Interviewer: The target is ribosomal RNA small subunit methyltransferase D from Gammaproteobacteria: MLDLFAGSGGLGFEAASRQAEHVTMIELNDKAYKQIVSNIALVKADNIKAHHGDALSFLSQAGQPQDLVFIDPPFRKGLLPDVIERLESNGWLADNALIYIETEKELQLDAIPEHWDLLKEKTAGQVSYRLFERESQ

The starting binder is a nanobody: QVKLEESGGGLVQAGGSLRLSCAASGSTFSIAAVGWFRQAPGKEREFVADINWRRGSTYYADSVKGRFTIYRDNYKNTVYLQMNSLKPEDTAVYYCNALSRILLREYWGQGTQVTVSS

The two are predicted to dock like this:
């Protein structure tokens, strides 16, 4: 499991408590990152890794296939096309991976690969919430 | 799992005010949004207002804009709906709704009755 814009890490901590084998959290903000590290130590979570840094730089490395990826970026920064490209090109996605994306409601998601099936889509307020399943190629 | 418990409903005169509360418990770290819906007798359930959990942004149905305010208490995992200038048309059962992240599951409270008399 990979959380690219972890914030407080709440999603990753819940997944770890539900028996996720490995959870990786990426957070650029120093204060939020330090809180994630403190919480990992507090709950003695040995299945969670936190990375302090930029999500795009992290994804530029050769990846390990992930079954579940969370993408909740800062809105209106134009990050999604590059995130999606690096997830696919650098080997970050397993066959049948689930990809969860939060965006501003007005955003056109033109960069979605055709082999990502939209399983669910919800809108609440000004936010769109999407869950995709990546088909095997 | 998320559990939702509404409170604060009751009988009020037209022009009056009420504040509804929705207390969330369980795995609240997975909440994406919380909102209020209402259902009057013989009508379909309709959207009233919601709030994004992380961002705090709010959204209202046109019928309640300027009269209702949704907000949350970060320390209590509680969402409030302040209802001012109530009208008989606001009479309904009000339901709290939560949307989970990832699987996008909806969780519903049992509802609280609001009755506005003329």
């Amino acid at each position: 499991m990979l959380d690219l814009f972890a914030g407080s890490g709440g999603l990753g901590f819940e997944a770890a408590s539900r028996q996720a084998e490995h959870v990786t959290m990426i957070e650029l903000n120093d204060k939020a990152y330090k809180q994630i590290v403190s919480n990992i130590a507090l709950v003695k979570a040995d299945n969670i890794k936190a990375h302090h840094g930029d999500a795009l730089s992290f994804l530029s490395q050769a990846g390990q296939p992930q079954d579940l990826v969370f993408i909740d970026p800062p809105f209106r920064k134009g990050l999604l096309p590059d995130v999606i490209e690096r997830l696919e090109s650098n080997g970050w996605l397993a066959d049948n991976a689930l990809i969860y994306i939060e965006t501003e409601k007005e955003l056109q998601l033109d960069a979605i690969p055709e082999h990502w099936d939209l399983l669910k889509e919800k809108t609440a307020g000004q936010v769109s919430y999407r869950l995709f399943e990546r088909e095997s190629q | 799992q998320v559990k939702l418990e509404e409170s604060g409903g009751g009988l009020v005169q037209a022009g009056g005010s009420l504040r509804l509360s929705c207390a969330a418990s369980g795995s609240t770290f997975s909440i994406a949004a919380v909102g209020w819906f209402r259902q009057a007798p013989g009508k379909e359930r309709e959207f009233v207002a919601d709030i994004n959990w992380r961002r705090g942004s709010t959204y209202y149905a046109d019928s309640v804009k300027g009269r209702f305010t949704i907000y949350r208490d970060n320390y209590k995992n509680t969402v409030y709906l302040q209802m001012n200038s109530l009208k008989p048309e606001d009479t309904a059962v009000y339901y709290c709704n939560a949307l989970s992240r990832i699987l996008l599951r909806e969780y519903w409270g049992q509802g609280t009755q609001v009755t506005v008399s003329s």

Designer: All structures and binding effects here are predictions from computer-modelled interfaces, not measurements.

Interviewer: Numbering each chain sequentially, what does p.Thr28Asp + p.Ile102Leu do in the binder?

Designer: It is predicted to bind better and becomes the template, the design that further mutations build on. In CDR3, Ile102 rests against target Phe70, while leucine reaches target Leu68 too, perhaps because its branch lies farther out. In CDR1, Thr28 has no lasting contact, whereas Asp28 hydrogen-bonds through its backbone to target Arg18, whose positive charge may also suit it. Either mutation could supply the gain.

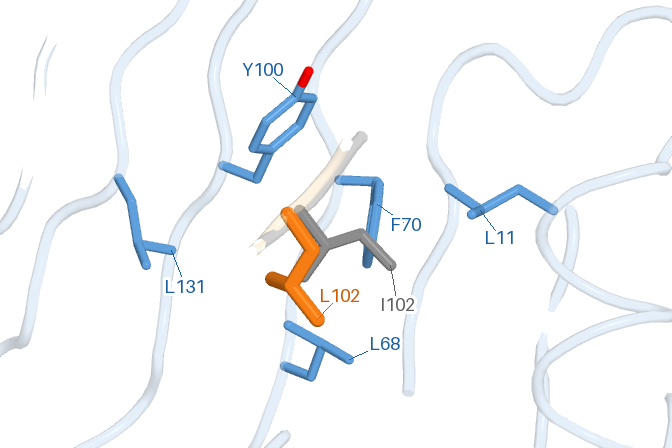
Binder p.Ile102Leu, with the old side chain gray, the new one orange, and target residues including Leu68 and Phe70 blue. Each close-up shows one of several predicted models, with close polar atoms joined by dashes; the text counts only contacts that most of the models share.

Interviewer: How does p.Asp50Ser + p.Arg101Ala compare?

Designer: Predicted binding is about the same, so the template stays. CDR2 Asp50 gives up a hydrogen bond to the target Gly125 backbone, and CDR3 Arg101 loses salt bridges to target Asp72 and Glu102. Neighbors may compensate: binder Asn52 now hydrogen-bonds to target Glu102, and binder Arg54 pairs with target Asp3.

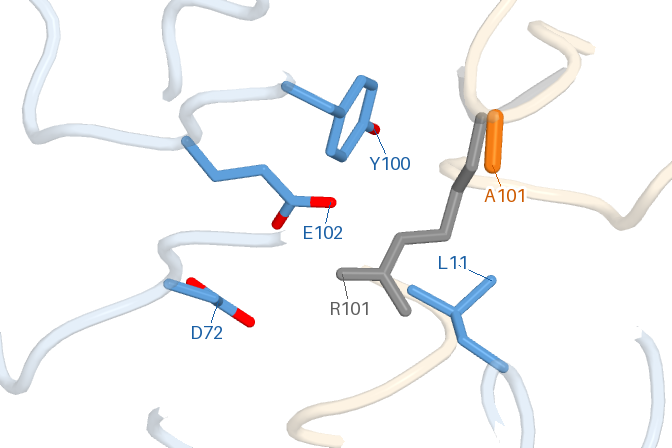
Binder p.Arg101Ala with target Leu11, Asp72, Tyr100 and Glu102.

Interviewer: What about p.Ser30Gly + p.Leu104Pro?

Designer: This variant is predicted to bind far worse. In the template, CDR1 Ser30 only grazes target Leu11, but CDR3 Leu104 nestles among target Tyr100, Lys120, Lys122, Tyr129 and Arg130, with a backbone hydrogen bond to that Lys120. Proline constrains the backbone and lacks an amide hydrogen, which might disrupt this arrangement, though the variant yields no reliable model to inspect.

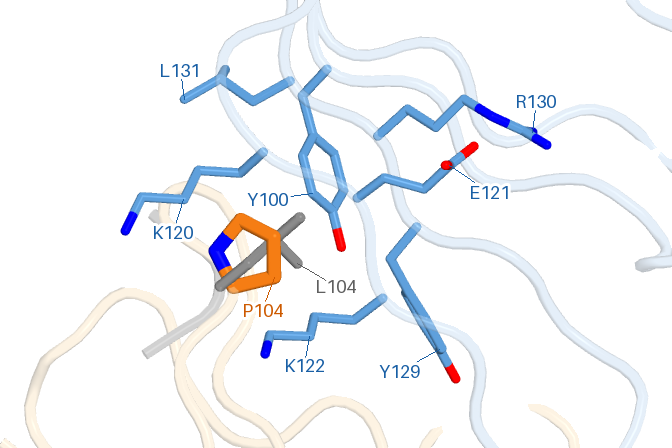
Binder p.Leu104Pro with target Tyr100, Lys120, Lys122 and Tyr129.

Interviewer: And p.Asp28Thr + p.Ser30Arg?

Designer: The pair is predicted to destabilize the complex. Restoring threonine removes the backbone hydrogen bond to target Arg18, and binder Arg30 finds no steady partner. Binder Leu102 also loses touch with target Leu68. This fits a useful role for Asp28 without isolating it.

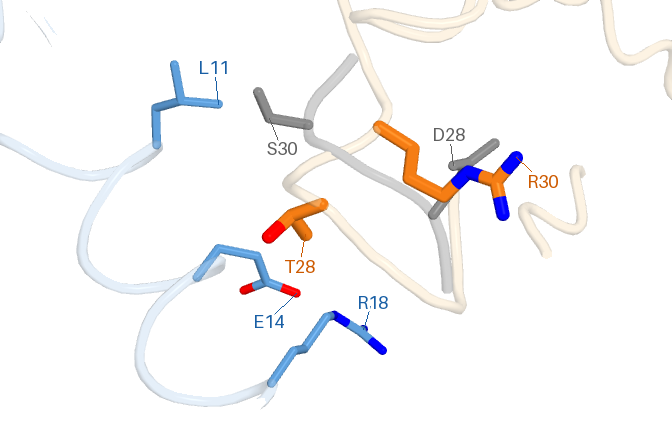
Binder p.Asp28Thr + p.Ser30Arg with target Leu11, Glu14 and Arg18.

Interviewer: What happens with p.Leu103Phe + p.Leu104Gln?

Designer: It is predicted to bind much worse. Both template leucines use their backbones to hydrogen-bond to target Lys120, and the variant cannot be placed with confidence. Glutamine may pack poorly at position 104, or phenylalanine may disturb the loop, but no new contacts are available to decide.

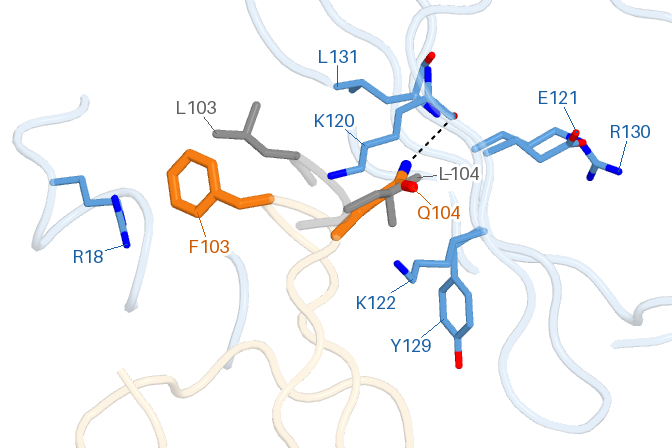
Binder p.Leu103Phe + p.Leu104Gln with target Arg18, Lys120 and Tyr129.

Interviewer: How does p.Phe29Leu + p.Tyr59Trp fare?

Designer: Worse binding is predicted. CDR1 position 29 trades contact with target Leu11 for target Ala15. In CDR2, tryptophan lies against target Gly125 and Gln126 just as tyrosine does, so the larger ring finds no new partner. Binder Leu104 also loses its backbone hydrogen bond, which may contribute.

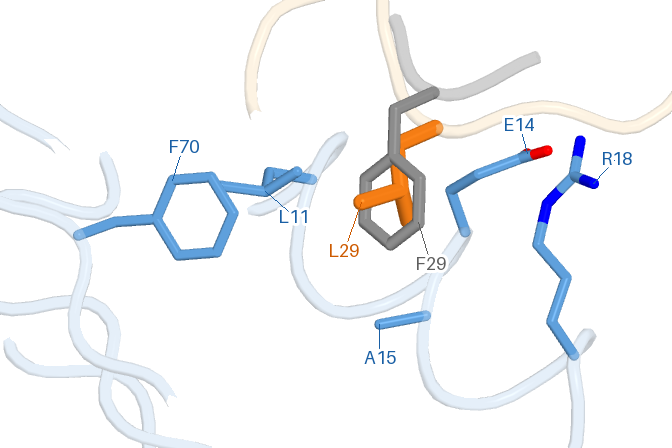
Binder p.Phe29Leu with target Leu11, Glu14, Ala15 and Arg18.

Interviewer: What does p.Ser27Asp + p.Leu104Trp do?

Designer: It is predicted to destabilize the complex severely. CDR1 Ser27 only brushes target Arg18, whereas binder Leu104 is closely surrounded, so tryptophan may be too bulky there. That remains an inference, since no dependable binding arrangement emerges.

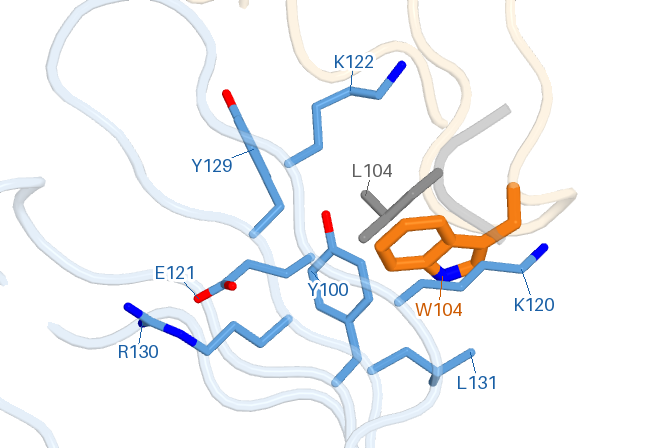
Binder p.Leu104Trp with target Tyr100, Lys120, Lys122 and Tyr129.

Interviewer: And p.Ser27Arg + p.Arg54Leu?

Designer: Predicted stability hardly changes. Binder Arg27 puts a positive charge near target Arg18, and CDR2 position 54 loses its salt bridge and hydrogen bond to target Asp72. Both look unfavorable, but new packing of binder Arg101 against target Leu11, and binder Leu102 against target Tyr100, may offset them.

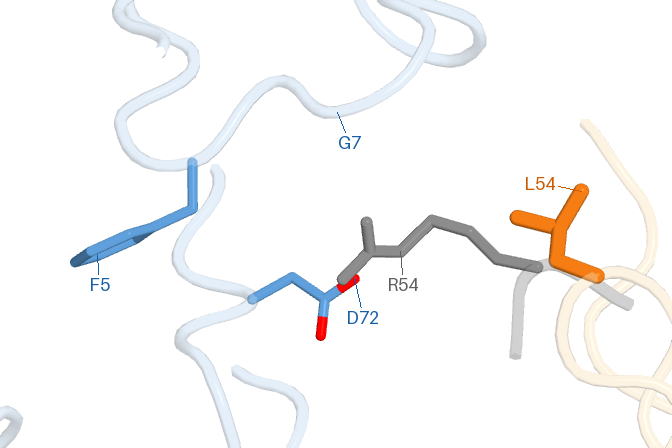
Binder p.Arg54Leu with target Phe5, Gly7 and Asp72.

Interviewer: What comes of p.Leu102Phe + p.Leu103Gly?

Designer: The variant is predicted to bind worse. Binder Phe102 keeps target Leu68 and Phe70 and adds target Leu11, while binder Gly103 retains the backbone bond to target Lys120. However, binder Leu104 loses its own bond to that lysine. A larger ring or a more flexible backbone may unsettle CDR3 despite the extra contact.

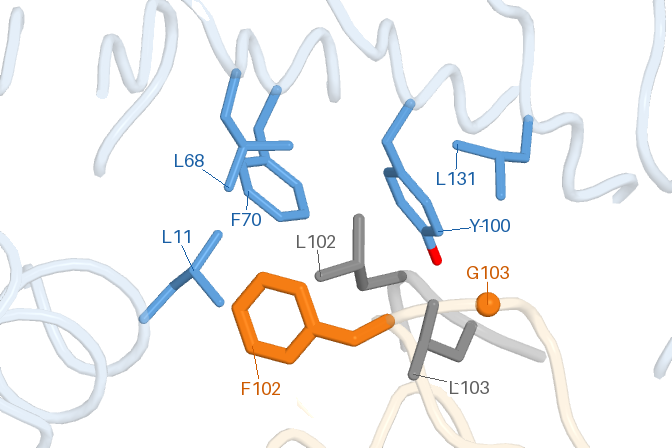
Binder p.Leu102Phe + p.Leu103Gly with target Leu11, Leu68 and Phe70.

Interviewer: How about p.Arg55Leu + p.Arg101Tyr?

Designer: It is predicted to bind far worse. Both arginines, in CDR2 and CDR3, form salt bridges with target Asp72 and Glu102. Binder Leu55 scarcely reaches the target, and although binder Tyr101 packs widely and hydrogen-bonds to target Glu102, it carries no charge. Binder Leu102 also leaves its hydrophobic partners. The lost charge pairing and packing probably outweigh what tyrosine adds.

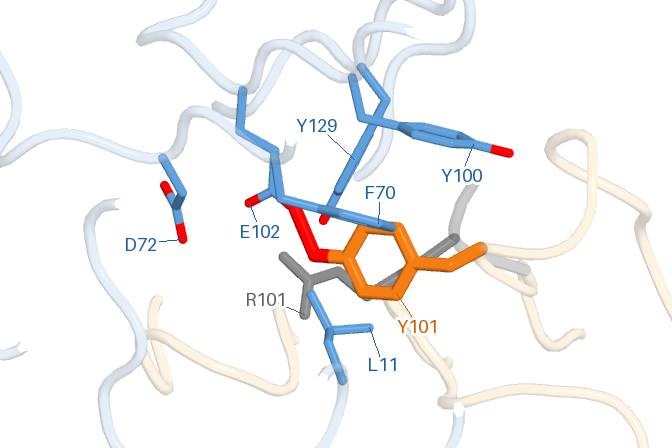
Binder p.Arg101Tyr with target Leu11, Phe70, Asp72 and Glu102.

Interviewer: What about p.Val34Met + p.Asn52Asp?

Designer: This pair is predicted to stabilize the complex, and it becomes the template. CDR2 Asp52 keeps asparagine's hydrogen bond to target Tyr129 and adds packing against target Val127. Binder Ala32 gains a backbone bond to that tyrosine, while binder Asp50 and Arg55 reach target Ala124 and Val127, respectively. A closer fit may outweigh placing Asp52 near the like charge of target Glu102. CDR1 position 34 has no lasting target contact before or after, so any effect there is presumably indirect.

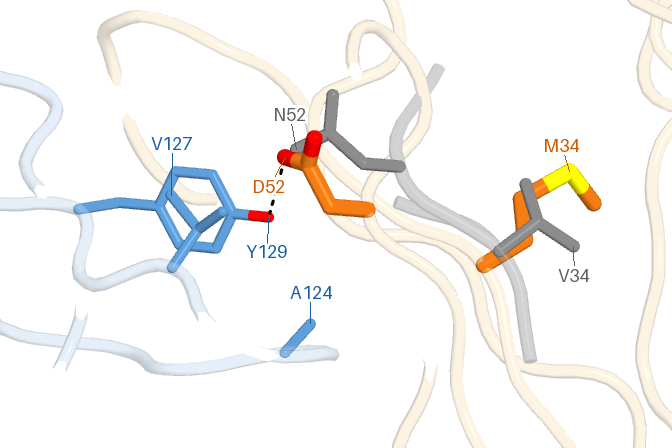
Binder p.Val34Met + p.Asn52Asp with target Ala124, Val127 and Tyr129.

Interviewer: How does p.Ala33Ser + p.Leu104Ile compare with that template?

Designer: Far worse binding is predicted. Local contacts explain little: CDR1 position 33 still skims target Ala124 and Tyr129, and binder Ile104 keeps leucine's partners while adding target Leu131. Elsewhere, though, the contacts just gained by binder Ala32, Asp50 and Arg55 disappear, suggesting a looser fit.

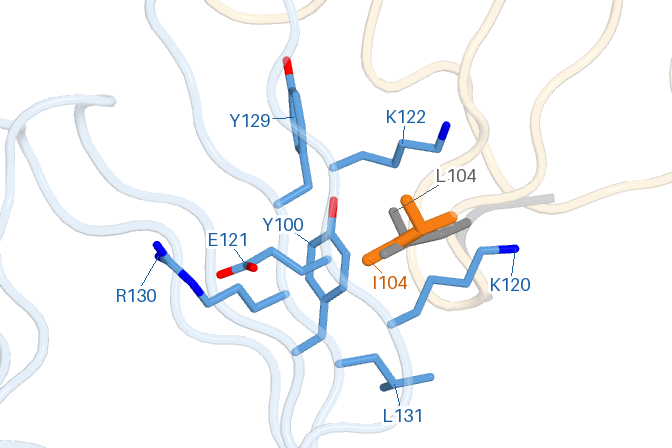
Binder p.Leu104Ile with target Tyr100, Lys120, Tyr129 and Leu131.

Interviewer: And p.Leu99Val + p.Glu106Phe?

Designer: These CDR3 mutations are predicted to destabilize the complex. The shorter Val99 keeps target Lys122 but no longer reaches target Tyr129. Binder Phe106 leans on that lysine where glutamate forms a salt bridge, plausibly a poor exchange beside a positive charge.

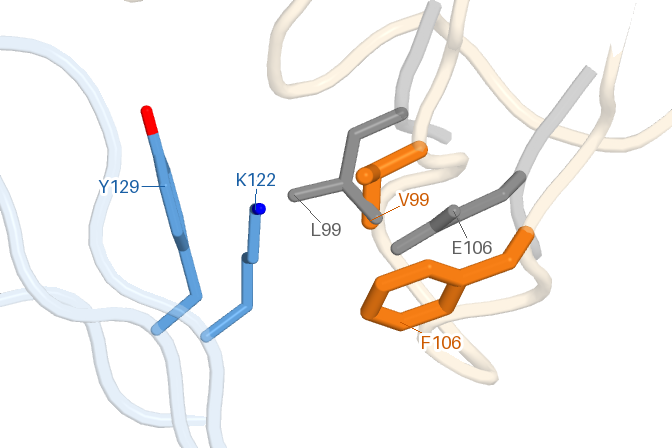
Binder p.Leu99Val + p.Glu106Phe with target Lys122 and Tyr129.

Interviewer: What does p.Ile31Leu + p.Ala32Gly do?

Designer: It is predicted to bind about as well as the template, which stays. Neither residue at CDR1 position 31 holds a target contact. Binder Gly32 loses alanine's packing against target Tyr129 but preserves the backbone hydrogen bond, so the methyl group appears dispensable here.

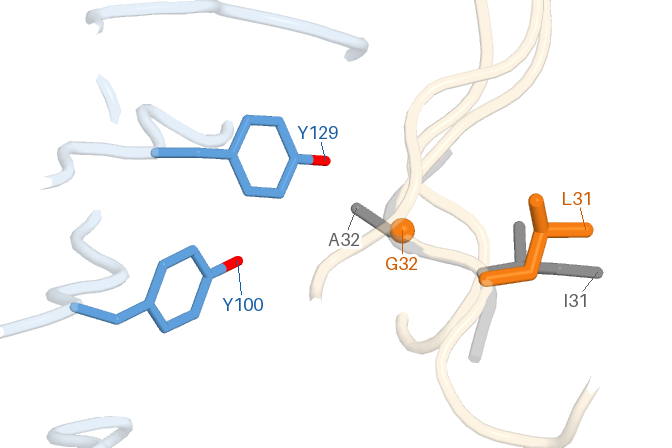
Binder p.Ile31Leu + p.Ala32Gly with target Tyr100 and Tyr129.

Interviewer: What happens with p.Leu99Ala + p.Leu104Ile?

Designer: Predicted binding is essentially unchanged. Binder Ala99 loses target Tyr129, and binder Ile104 keeps most of leucine's packing but not its backbone bond. New contacts from binder Phe29 to target Glu14, Ala15 and Arg18 may compensate. Since isoleucine at 104 and a smaller residue at 99 are tolerated here, suspicion in the earlier pairs shifts toward p.Ala33Ser and p.Glu106Phe.

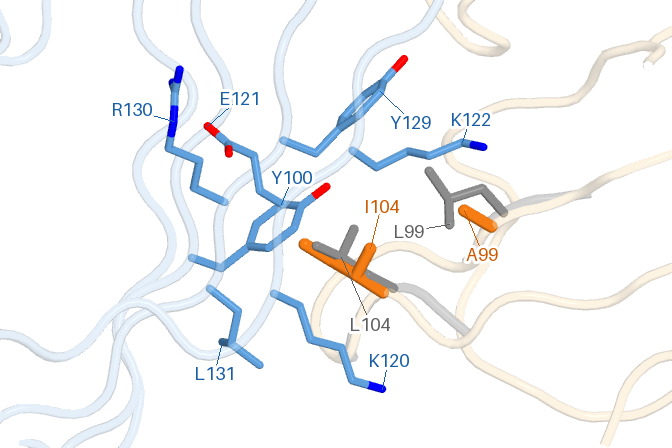
Binder p.Leu99Ala + p.Leu104Ile with target Lys120, Lys122 and Tyr129.

Interviewer: How does p.Ala32Gly + p.Ala33Ser fare?

Designer: It is predicted to bind worse. Binder Gly32 keeps its bond to target Tyr129, and Ser33, like alanine, makes only glancing contact. Yet binder Asp50 and Asp52 lose packing against target Ala124 and Val127, and binder Ser30 loses a backbone bond to target Glu14. Both Ser33 variants fall behind, so its hydroxyl may fit poorly, though it never appears alone.

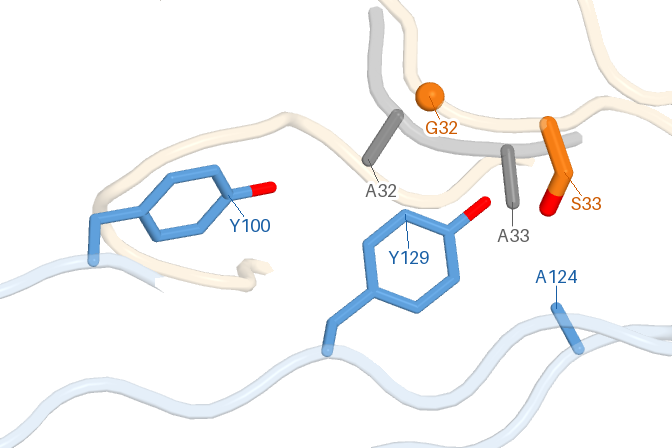
Binder p.Ala32Gly + p.Ala33Ser with target Tyr100, Ala124 and Tyr129.

Interviewer: What about p.Arg55Trp + p.Arg101Asn?

Designer: The pair is predicted to destabilize the complex. Binder Trp55 still rests on target Phe75, and binder Asn101 hydrogen-bonds to target Tyr100 and Glu102. Both positions lose their salt bridges to target Asp72 and Glu102, however, and neutral contacts again seem an inadequate substitute.

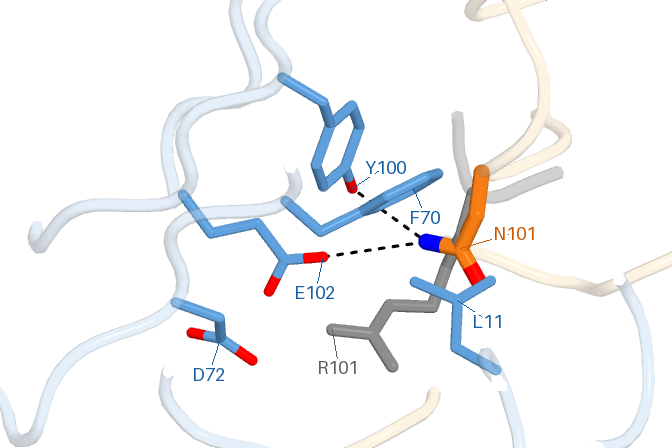
Binder p.Arg101Asn with target Leu11, Asp72, Tyr100 and Glu102.

Interviewer: And p.Leu104Glu + p.Arg105Gly?

Designer: Little change in binding is predicted, so the template stands. Binder Glu104 leaves leucine's site for a salt bridge with target Arg18, while binder Leu103 takes up packing against target Lys120 and Lys122. Binder position 105 gives up only a faint contact with that Lys120. This rearrangement may explain why so drastic a mutation is tolerated.

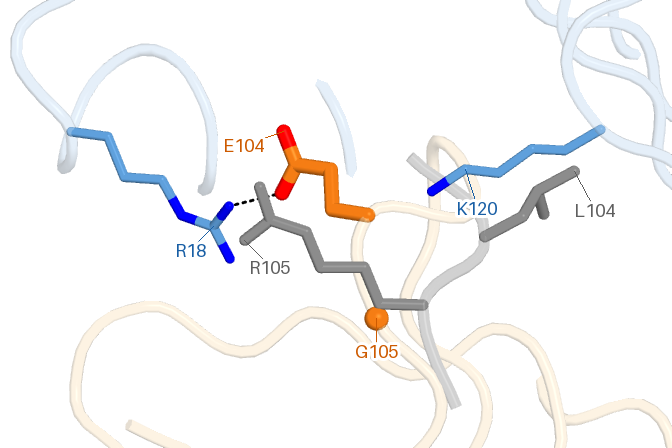
Binder p.Leu104Glu + p.Arg105Gly with target Arg18 and Lys120, the old binder overlaid on the new pose.

Interviewer: Which design is best overall?

Designer: It carries p.Thr28Asp + p.Val34Met + p.Asn52Asp + p.Ile102Leu and is predicted to bind far better than the start, with a confidently modelled interface. Its sequence is: QVKLEESGGGLVQAGGSLRLSCAASGSDFSIAAMGWFRQAPGKEREFVADIDWRRGSTYYADSVKGRFTIYRDNYKNTVYLQMNSLKPEDTAVYYCNALSRLLLREYWGQGTQVTVSS

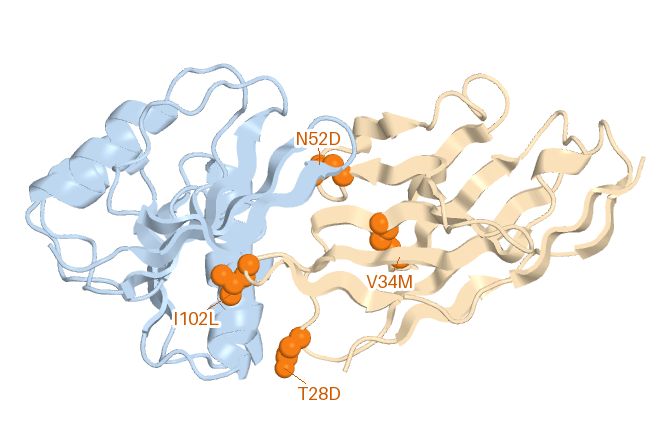
The final complex, with the target pale blue, the binder pale orange, and side chains that differ from the start as orange spheres.

Interviewer: What does this target want from a binder?

Designer: The predictions favor positive charge facing target Asp72 and Glu102, supplied by binder Arg55 and Arg101. Variants lacking binder Arg54 or Arg101 can hold level, but both that replace Arg55 and Arg101 together fall behind.

In CDR3, they favor medium-sized aliphatic side chains: leucine at 102 against target Leu68 and Phe70, and leucine at 104 beside target Tyr100 and Tyr129, with backbone hydrogen bonds to target Lys120. Acidic residues appear suited to binder position 106, opposite target Lys122, and position 28, near target Arg18. Binder Asp52 together with Met34 is favored, apparently for a closer fit around target Ala124, Val127 and Tyr129.

Because the mutations come in pairs, individual preferences remain inferences. With that caution, the predictions argue against serine at binder position 33, against proline, glutamine or tryptophan at 104, and against trading salt bridges for aromatic packing.